The target is a PIN domain-containing protein from Halobacteria.

Target sequence: MSRYTADGVAMARYLIDRLPPAVDELFERAEQGIDVIEAPTVTVSEAIWTTVNKKEIAGVTVDTTPNAVLRGLVNDGPVQIAPADEQDLAVAGSLIDHYTLHDALLIANHRVRGTEAVITKDEAFASEATVWR

Starting antibody Fv, numbered sequentially along each chain: VH: EVQLQESGPSLVKPSQTLSLTCSVTGDSIRNKLLSWIRKFPGNKLEYMGYINNKVGTAYHPSLKSRISITRDTSKNQHYLQLSSVTTEDTATYYCANDHMEYWGEGTLVTVSA VL: DIVLTQSPATLSVTPGDSVSLSCRASQSISDNLHWYQQKSHESPRLLIKYASQSVSGIPSRFSGSGSGTDFTLSINSVETEDFGMYFCQQDEIYPFTFGGGTKLEIK

Predicted starting complex, target first:
Amino acid sequence: MSRYTADGVAMARYLIDRLPPAVDELFERAEQGIDVIEAPTVTVSEAIWTTVNKKEIAGVTVDTTPNAVLRGLVNDGPVQIAPADEQDLAVAGSLIDHYTLHDALLIANHRVRGTEAVITKDEAFASEATVWR
Amino acid sequence: EVQLQESGPSLVKPSQTLSLTCSVTGDSIRNKLLSWIRKFPGNKLEYMGYINNKVGTAYHPSLKSRISITRDTSKNQHYLQLSSVTTEDTATYYCANDHMEYWGEGTLVTVSA
Amino acid sequence: DIVLTQSPATLSVTPGDSVSLSCRASQSISDNLHWYQQKSHESPRLLIKYASQSVSGIPSRFSGSGSGTDFTLSINSVETEDFGMYFCQQDEIYPFTFGGGTKLEIK
Repeated sequence: MSRYTADGVAMARYLIDRLPPAVDELFERAEQGIDVIEAPTVTVSEAIWTTVNKKEIAGVTVDTTPNAVLRGLVNDGPVQIAPADEQDLAVAGSLIDHYTLHDALLIANHRVRGTEAVITKDEAFASEATVWR
Repeated sequence: EVQLQESGPSLVKPSQTLSLTCSVTGDSIRNKLLSWIRKFPGNKLEYMGYINNKVGTAYHPSLKSRISITRDTSKNQHYLQLSSVTTEDTATYYCANDHMEYWGEGTLVTVSA
Repeated sequence: DIVLTQSPATLSVTPGDSVSLSCRASQSISDNLHWYQQKSHESPRLLIKYASQSVSGIPSRFSGSGSGTDFTLSINSVETEDFGMYFCQQDEIYPFTFGGGTKLEIK
């Protein structure tokens, strides 16, 4: 059983069925309970905000609500929320010179939780194990 | 084995609403991306849109104002409505699932006065 | 919208020939390019997914290659049942789009 940390872009793309094949397989395995996809509260919140407020994601227009997004990701979906604690914040604090607050919290959660990789499109995380394609 | 079958009228008058049903057998549509595609005279294919089981629907931008894709999981069916049709909407209409791996047989719809 | 340009528009061959069909995208679509066959009075059939991945139940004489903007479907030793229309389709950027098709016909 492998565990992964998802960023907000990955979760938004999951909701609209616009994931690349490797990431789509990871989400499918998580739906089946074979692997685990975790996400810190900050990236789940970002996915909700983006999906509800953006007119277009990867060329797709979505008309939805915050509760529908949360249900699709967490309650009926494969994502487990991994809340940040004080250990997460200490690690994020050591990262703020190199990353935005959101990215620092994501990386910190990944490191503290000991997940195998961050599911992200962003190449700025080159020092982390990442999965996109 | 998954099979899809389109049904609905073969002739529709301009300005009316085209309504088609896709019936699926051999699998459930509960966890599937469900699509509609049309083929114009002259072999031009257009992806019209999809509905999924997560956050709703996505439509081709040129059709957004007049298209509706819906589903009924209890009947294992999904539906296309295209309002305000013109003769330019004459085409063979297909339903498809899972990244267009399985397609229905198609139904020719003619829009004519 | 991503325009997929297929060439040639028509390809006349004798059974047993090996052929290549081209699909060019107006911008990079990575490997999100799929190939379909449509014979007369039939619905489209998926032949190749993600540029080069095989599909269960499709004869091994069909293969695909390419990435980015230039893609090729190859048919090794064309059989009489292979004549018909061939379409490429992309799903990297919505709306998903199809090429104009290549007709494979008997010489």

All structures and binding outcomes here are computed, and none has been measured.

Step 1 pairs heavy-chain H:L33F with light-chain L:E92Y, and predicted binding is weaker. In the starting design, H:Leu33 rests against target Asp17, while L:Glu92 forms a backbone hydrogen bond to Arg18 and a salt bridge with Arg133 (target residues carry no prefix). The variant cannot be placed reliably, so its contacts are unknown. The starting design remains the reference, the best so far.

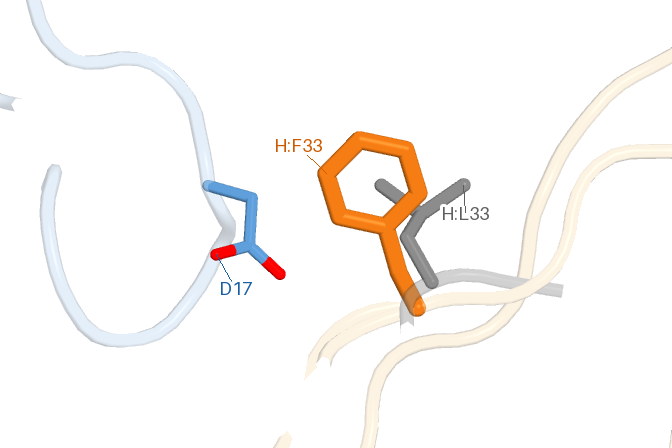
H:L33F beside Asp17, with the old side chain gray, the new one orange and the target blue. Throughout, dashed lines are the polar contacts of just the one model drawn; the discussion ignores those that don't recur across predictions.

Step 2 makes H:I29L and H:R30T, and the modelled interaction gets stronger. Neither CDR-H1 position touches the target steadily before or after, so contacts do not explain the gain. Both substitutions enter the reference.

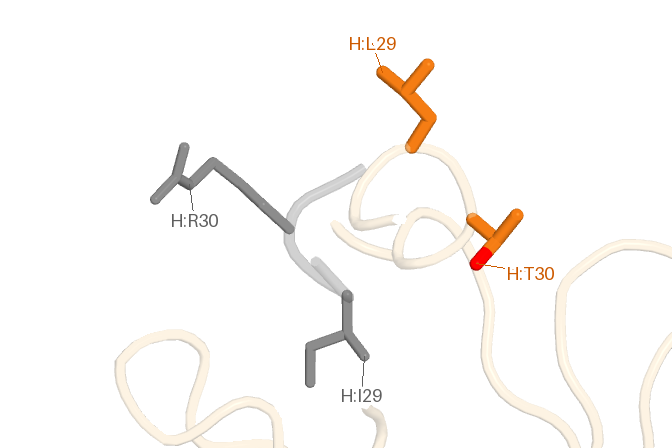
H:R30T and H:I29L, with the old binder overlaid on the new pose and no target residue close enough to draw.

Step 3 combines H:K32P, H:N52R, H:G56V and L:Y50F; predicted binding is much weaker. In the reference, H:Lys32 pairs with Glu31, H:Asn52 hydrogen-bonds to Asp17 and the Leu15 backbone, H:Gly56 grazes Leu15, Ile16, Val60 and Thr61, and L:Tyr50 lies against Pro21. No dependable pose emerges, perhaps because the larger side chains crowd CDR-H2. The reference stands.

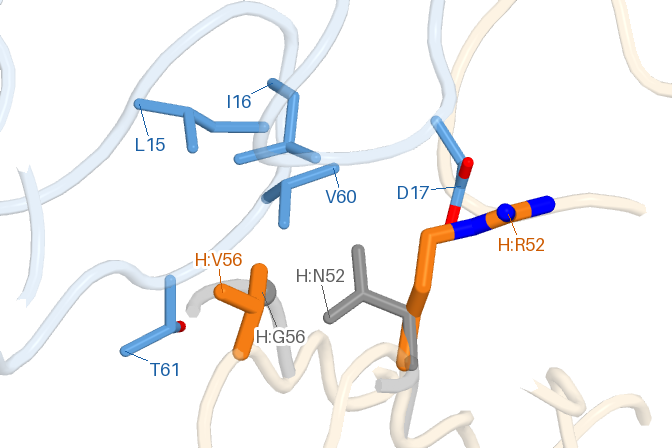
H:N52R and H:G56V overlaid on the earlier pose, with target Leu15, Ile16, Asp17, Val60 and Thr61.

With L:N32Y and L:I93M in step 4, predicted binding is about the same. L:Asn32 has no steady contact, whereas the tyrosine meets Pro20 and Pro21 and hydrogen-bonds to the Arg133 backbone. Either residue at L:93 only brushes Arg18. The added contacts bring no net gain, and neither substitution is kept.

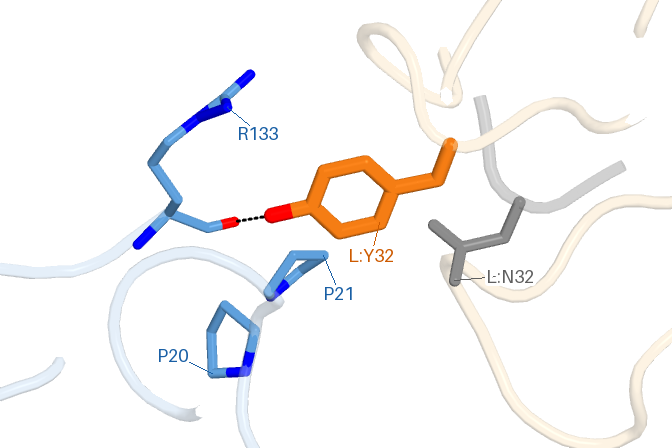
L:N32Y with target Pro20, Pro21 and Arg133.

Step 5 introduces H:L33Q, H:N52A, H:V55L and H:H99R, and predicted binding is stronger. H:Gln33 stays against Asp17. H:Ala52 gives up the asparagine's hydrogen bonds and sits against Ile16 and Asp17. H:Leu55 keeps the valine's contacts with Leu15 and Thr64, reaches Val62 and adds a backbone-to-backbone hydrogen bond with Leu15. In CDR-H3, where histidine has no steady partner, H:Arg99 bonds to the Leu19 backbone and forms a salt bridge with Asp24.

Nearby, the H:Asn53 backbone gains a hydrogen bond to Asp17, and H:Lys54 trades its Asp17 salt bridge for a bond to the Asp76 backbone. Fuller nonpolar packing and the new charge pair plausibly both contribute. All four substitutions carry forward.

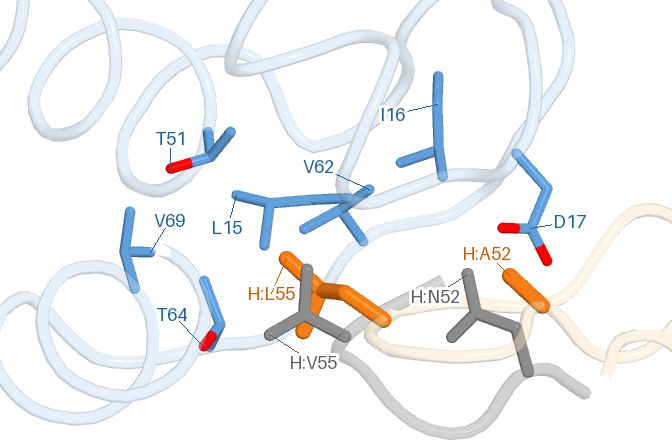
H:V55L and H:N52A with target Leu15, Ile16, Asp17, Val62 and Thr64.

Step 6, L:Y50R with L:Y94N, leaves the modelled interaction essentially unchanged. L:Arg50 still meets Pro21, and L:Asn94 retains Gly59 while adding a hydrogen bond to the Ala58 backbone. H:Arg99 gains a salt bridge with Glu28 and the L:Asp91 backbone bonds to Arg18, but H:Tyr50 leaves Val60. Gains and losses may cancel, and the reference is retained.

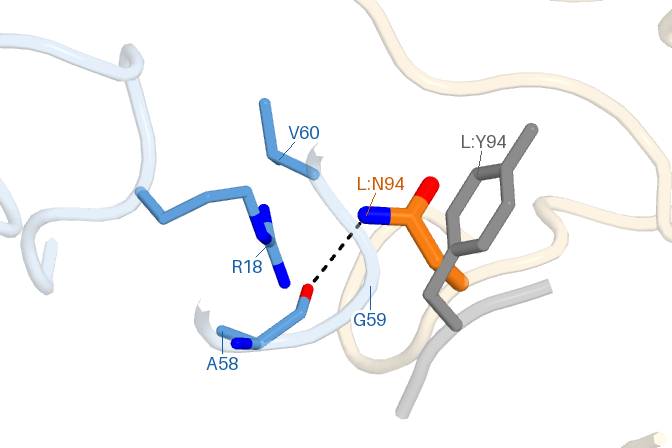
L:Y94N with target Arg18, Ala58, Gly59 and Val60.

In step 7, H:L55F and L:N32Q make predicted binding weaker. The phenylalanine preserves the Leu15 and Thr64 contacts but exchanges Val62 for Ala68 and Val69, and H:Tyr50 loses Val60. L:32 merely shifts from grazing Arg133 to grazing Pro21. A rigid ring may fit this largely nonpolar patch less well than leucine. Both substitutions are dropped.

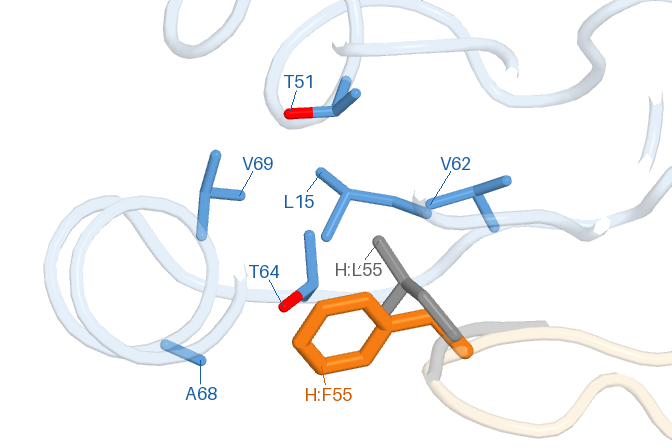
H:L55F among target Leu15, Val62, Thr64, Ala68 and Val69.

Step 8 tries H:A58I, H:R99F, L:S30D and L:Y94A, and the modelled interaction gets weaker. H:58 still contacts Val60, L:94 still contacts Gly59, and L:30 stays marginal. H:Phe99 only skims Leu19 and Asp24, lacking arginine's charge and side-chain hydrogen-bond donors. That loss is a likely cause, although H:Lys32 picks up salt bridges with Asp24 and Glu28. Nothing carries forward.

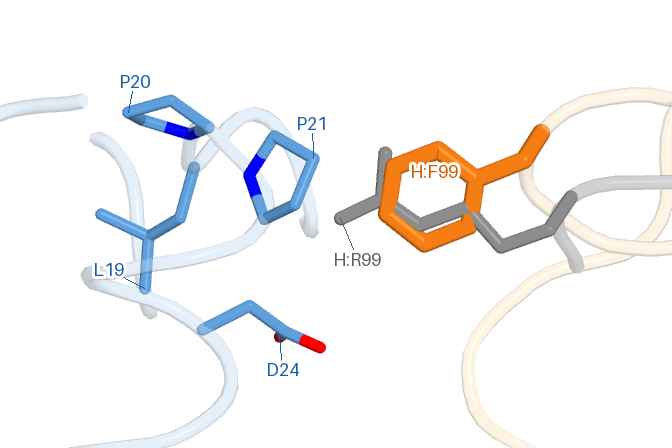
H:R99F with target Leu19, Pro20, Pro21 and Asp24.

Step 9 brings together H:Y50Q, H:L55M, H:G56N and L:S30T, and predicted binding is far weaker. The reference uses H:Tyr50 to reach the Ile16 backbone and Val60, and H:Leu55 to cover Leu15, Val62 and Thor64; the other two positions make only glancing contact. The variant has no trustworthy pose. Losing the ring or the flexible glycine could unsettle CDR-H2, and the set is discarded.

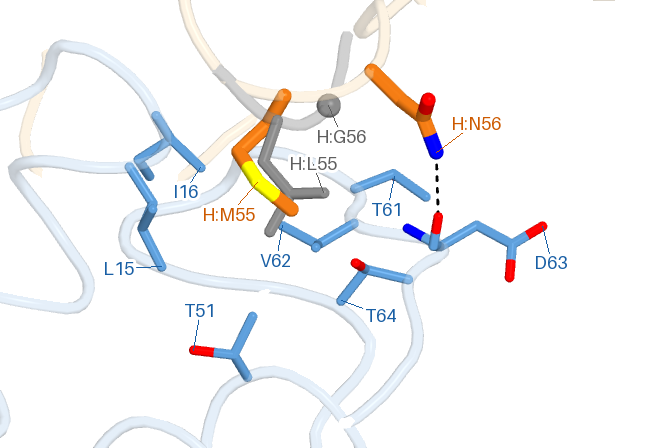
H:L55M and H:G56N with target Leu15, Ile16, Thr61, Val62 and Thr64.

Step 10 reverts three positions through H:Q33L, H:A52N and H:L55V and adds L:S54L; predicted binding is weaker. H:Asn52 recovers its hydrogen bonds and H:Lys54 its Asp17 salt bridge, but the bonds from H:Asn53 to Asp17 and H:Lys54 to Asp76 disappear. H:Val55 touches Ala68 while losing Val62 and the Leu15 backbone bond. H:33 stays on Asp17, and L:54 remains without steady contact. Since H:Arg99 is still present, this suggests that the other step 5 substitutions help as a group. The reference keeps them.

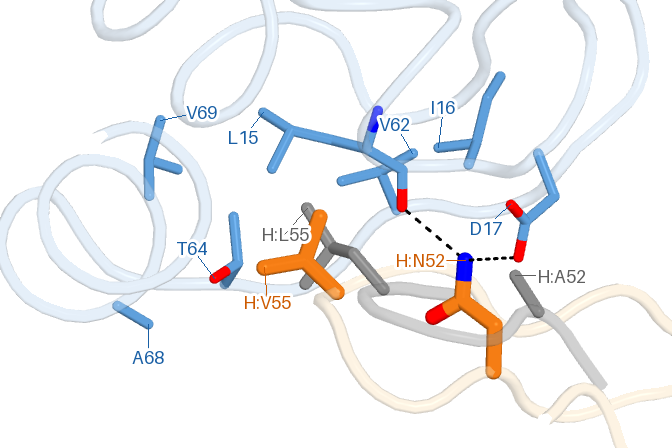
H:L55V and H:A52N with target Leu15, Ile16, Asp17, Val62, Thr64 and Ala68.

With H:L55E and H:G56N in step 11, the modelled interaction gets much weaker. H:Glu55 holds none of leucine's contacts, while H:Asn56 bonds to the Leu15 backbone. The light chain gains polar links to Arg18, Ala58 and Lys121, but H:Gln33 loses Asp17, H:Tyr50 loses Val60 and H:Lys54 loses Asp76. A carboxylate is probably costly to bury beside Leu15 and Val62, though replacing glycine may also matter. The reference is unchanged.

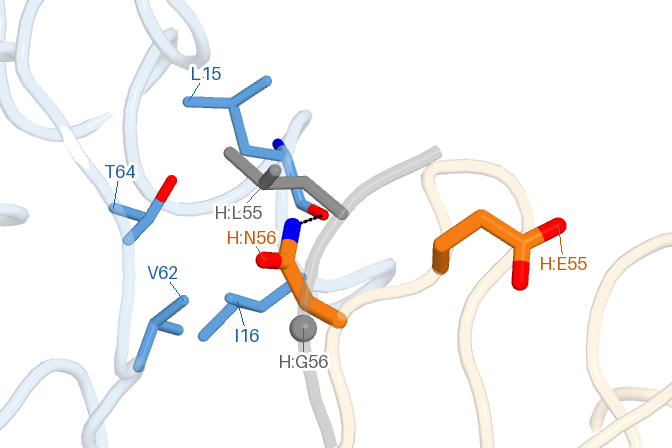
H:L55E and H:G56N, with the old binder overlaid on the new pose beside target Leu15, Ile16, Val62 and Thr64.

Step 12 applies H:N53D, H:L55D, H:R99E and L:F96Y, and predicted binding is far weaker. No reliable placement results, so only the old contacts offer clues. The new acids would face Asp17 from H:53, the nonpolar patch from H:55 and Asp24 from H:99, suggesting repulsion and poor burial. L:96, which lies against Arg18, also acquires a hydroxyl. None is adopted.

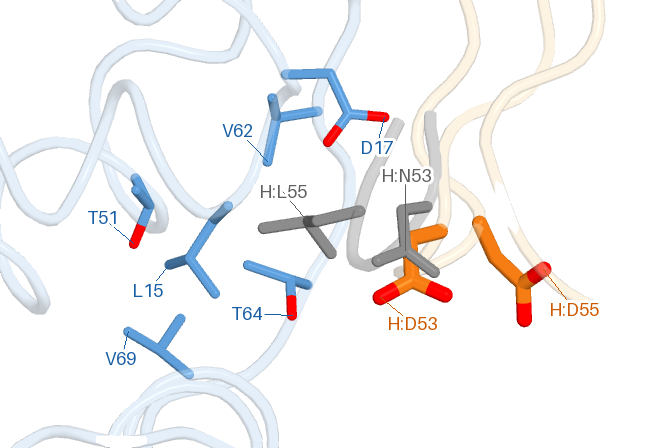
H:L55D and H:N53D overlaid on the earlier pose, with target Leu15, Asp17, Val62 and Thr64.

Step 13 makes H:T30R, H:D98S, L:N32Y and L:Y94F, and the modelled interaction gets stronger. Unlike threonine, H:Arg30 reaches the target, hydrogen-bonding to the Glu31 backbone. L:32 goes from brushing Arg133 to resting on Pro21, a natural partner for an aromatic ring. L:Phe94 retains Gly59, H:98 has no steady contact either way, and H:Tyr50 loses Val60. Credit is uncertain, since H:Arg30 is removed in the favorable step 2 and L:Tyr32 appears in the neutral step 4. This variant becomes the reference.

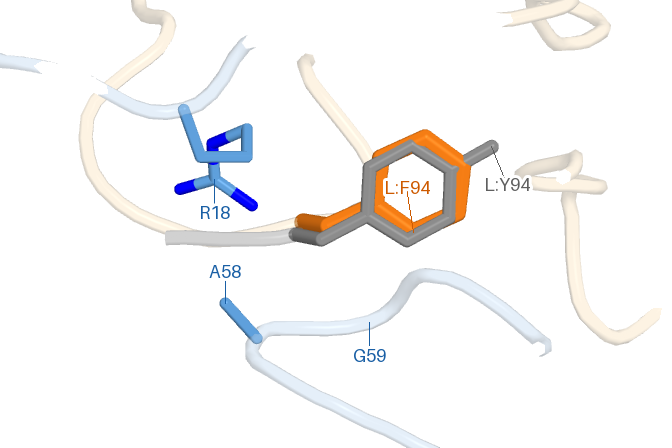
L:Y94F with target Arg18, Ala58 and Gly59.

In step 14, H:A52H, H:L55Y, H:T57M and L:E92Q make predicted binding much weaker. In the reference, H:Ala52 sits against Ile16 and Asp17, and H:Leu55 nestles among Leu15, Thr51, Val62 and Thr64. The backbones of H:Thr57 and L:Glu92 bond to Thr61 and Arg18, respectively. The variant cannot be positioned with confidence, possibly because rings at H:52 and H:55 overfill the site, and it is set aside.

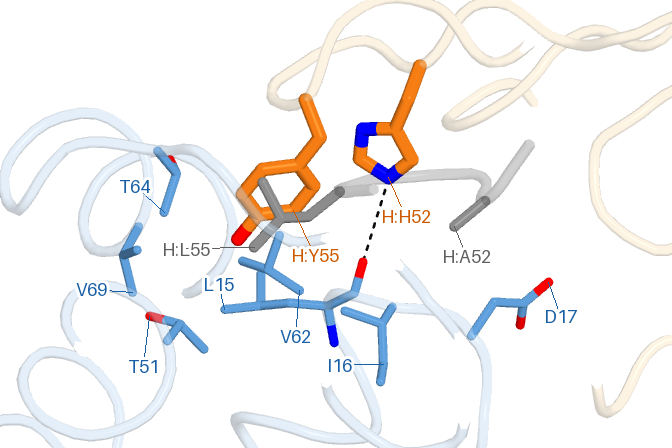
H:L55Y and H:A52H with target Leu15, Ile16, Asp17, Thr51, Val62 and Thr64.

The best design overall comes from step 13 and builds on steps 2 and 5. It differs from the start by H:I29L, H:L33Q, H:N52A, H:V55L, H:D98S, H:H99R, L:N32Y and L:Y94F. Its predicted binding is far stronger than the starting design's, and its interface is modelled with confidence.

Final sequence: VH: EVQLQESGPSLVKPSQTLSLTCSVTGDSLRNKQLSWIRKFPGNKLEYMGYIANKLGTAYHPSLKSRISITRDTSKNQHYLQLSSVTTEDTATYYCANSRMEYWGEGTLVTVSA VL: DIVLTQSPATLSVTPGDSVSLSCRASQSISDYLHWYQQKSHESPRLLIKYASQSVSGIPSRFSGSGSGTDFTLSINSVETEDFGMYFCQQDEIFPFTFGGGTKLEIK

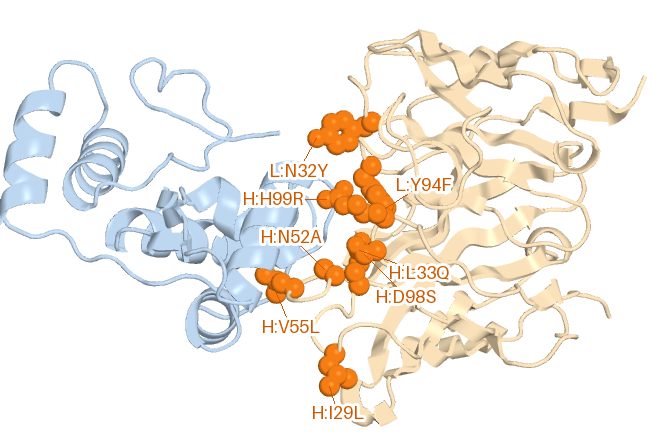
The final complex, with the target pale blue, the binder pale orange and side chains that differ from the start as orange spheres.

Because substitutions always come in groups, preferences at single positions are inferences. The predictions favor an interface centered on CDR-H2, with a small alanine at H:52 against Ile16 and Asp17, leucine at H:55 in the patch around Leu15 and Val62, and glycine at H:56. The backbones of H:Asn53, H:Leu55 and H:Thr57 bond to the target, while H:Tyr50 and H:Lys54 reach the backbones of Ile16 and Asp76.

Beyond that loop, the predictions favor arginine at H:99 to engage Asp24 and Leu19. Light-chain aromatics complete the surface, with L:Tyr32 and L:Tyr50 on Pro21, L:Phe94 on Gly59 and L:Phe96 on Arg18, although polar replacements at L:50 and L:94 are tolerated together. The changes to avoid are those that accompany weaker predicted binding: acids or rings at H:55, bulky residues at H:52, replacement of H:Gly56, and loss of the positive charge facing Asp24.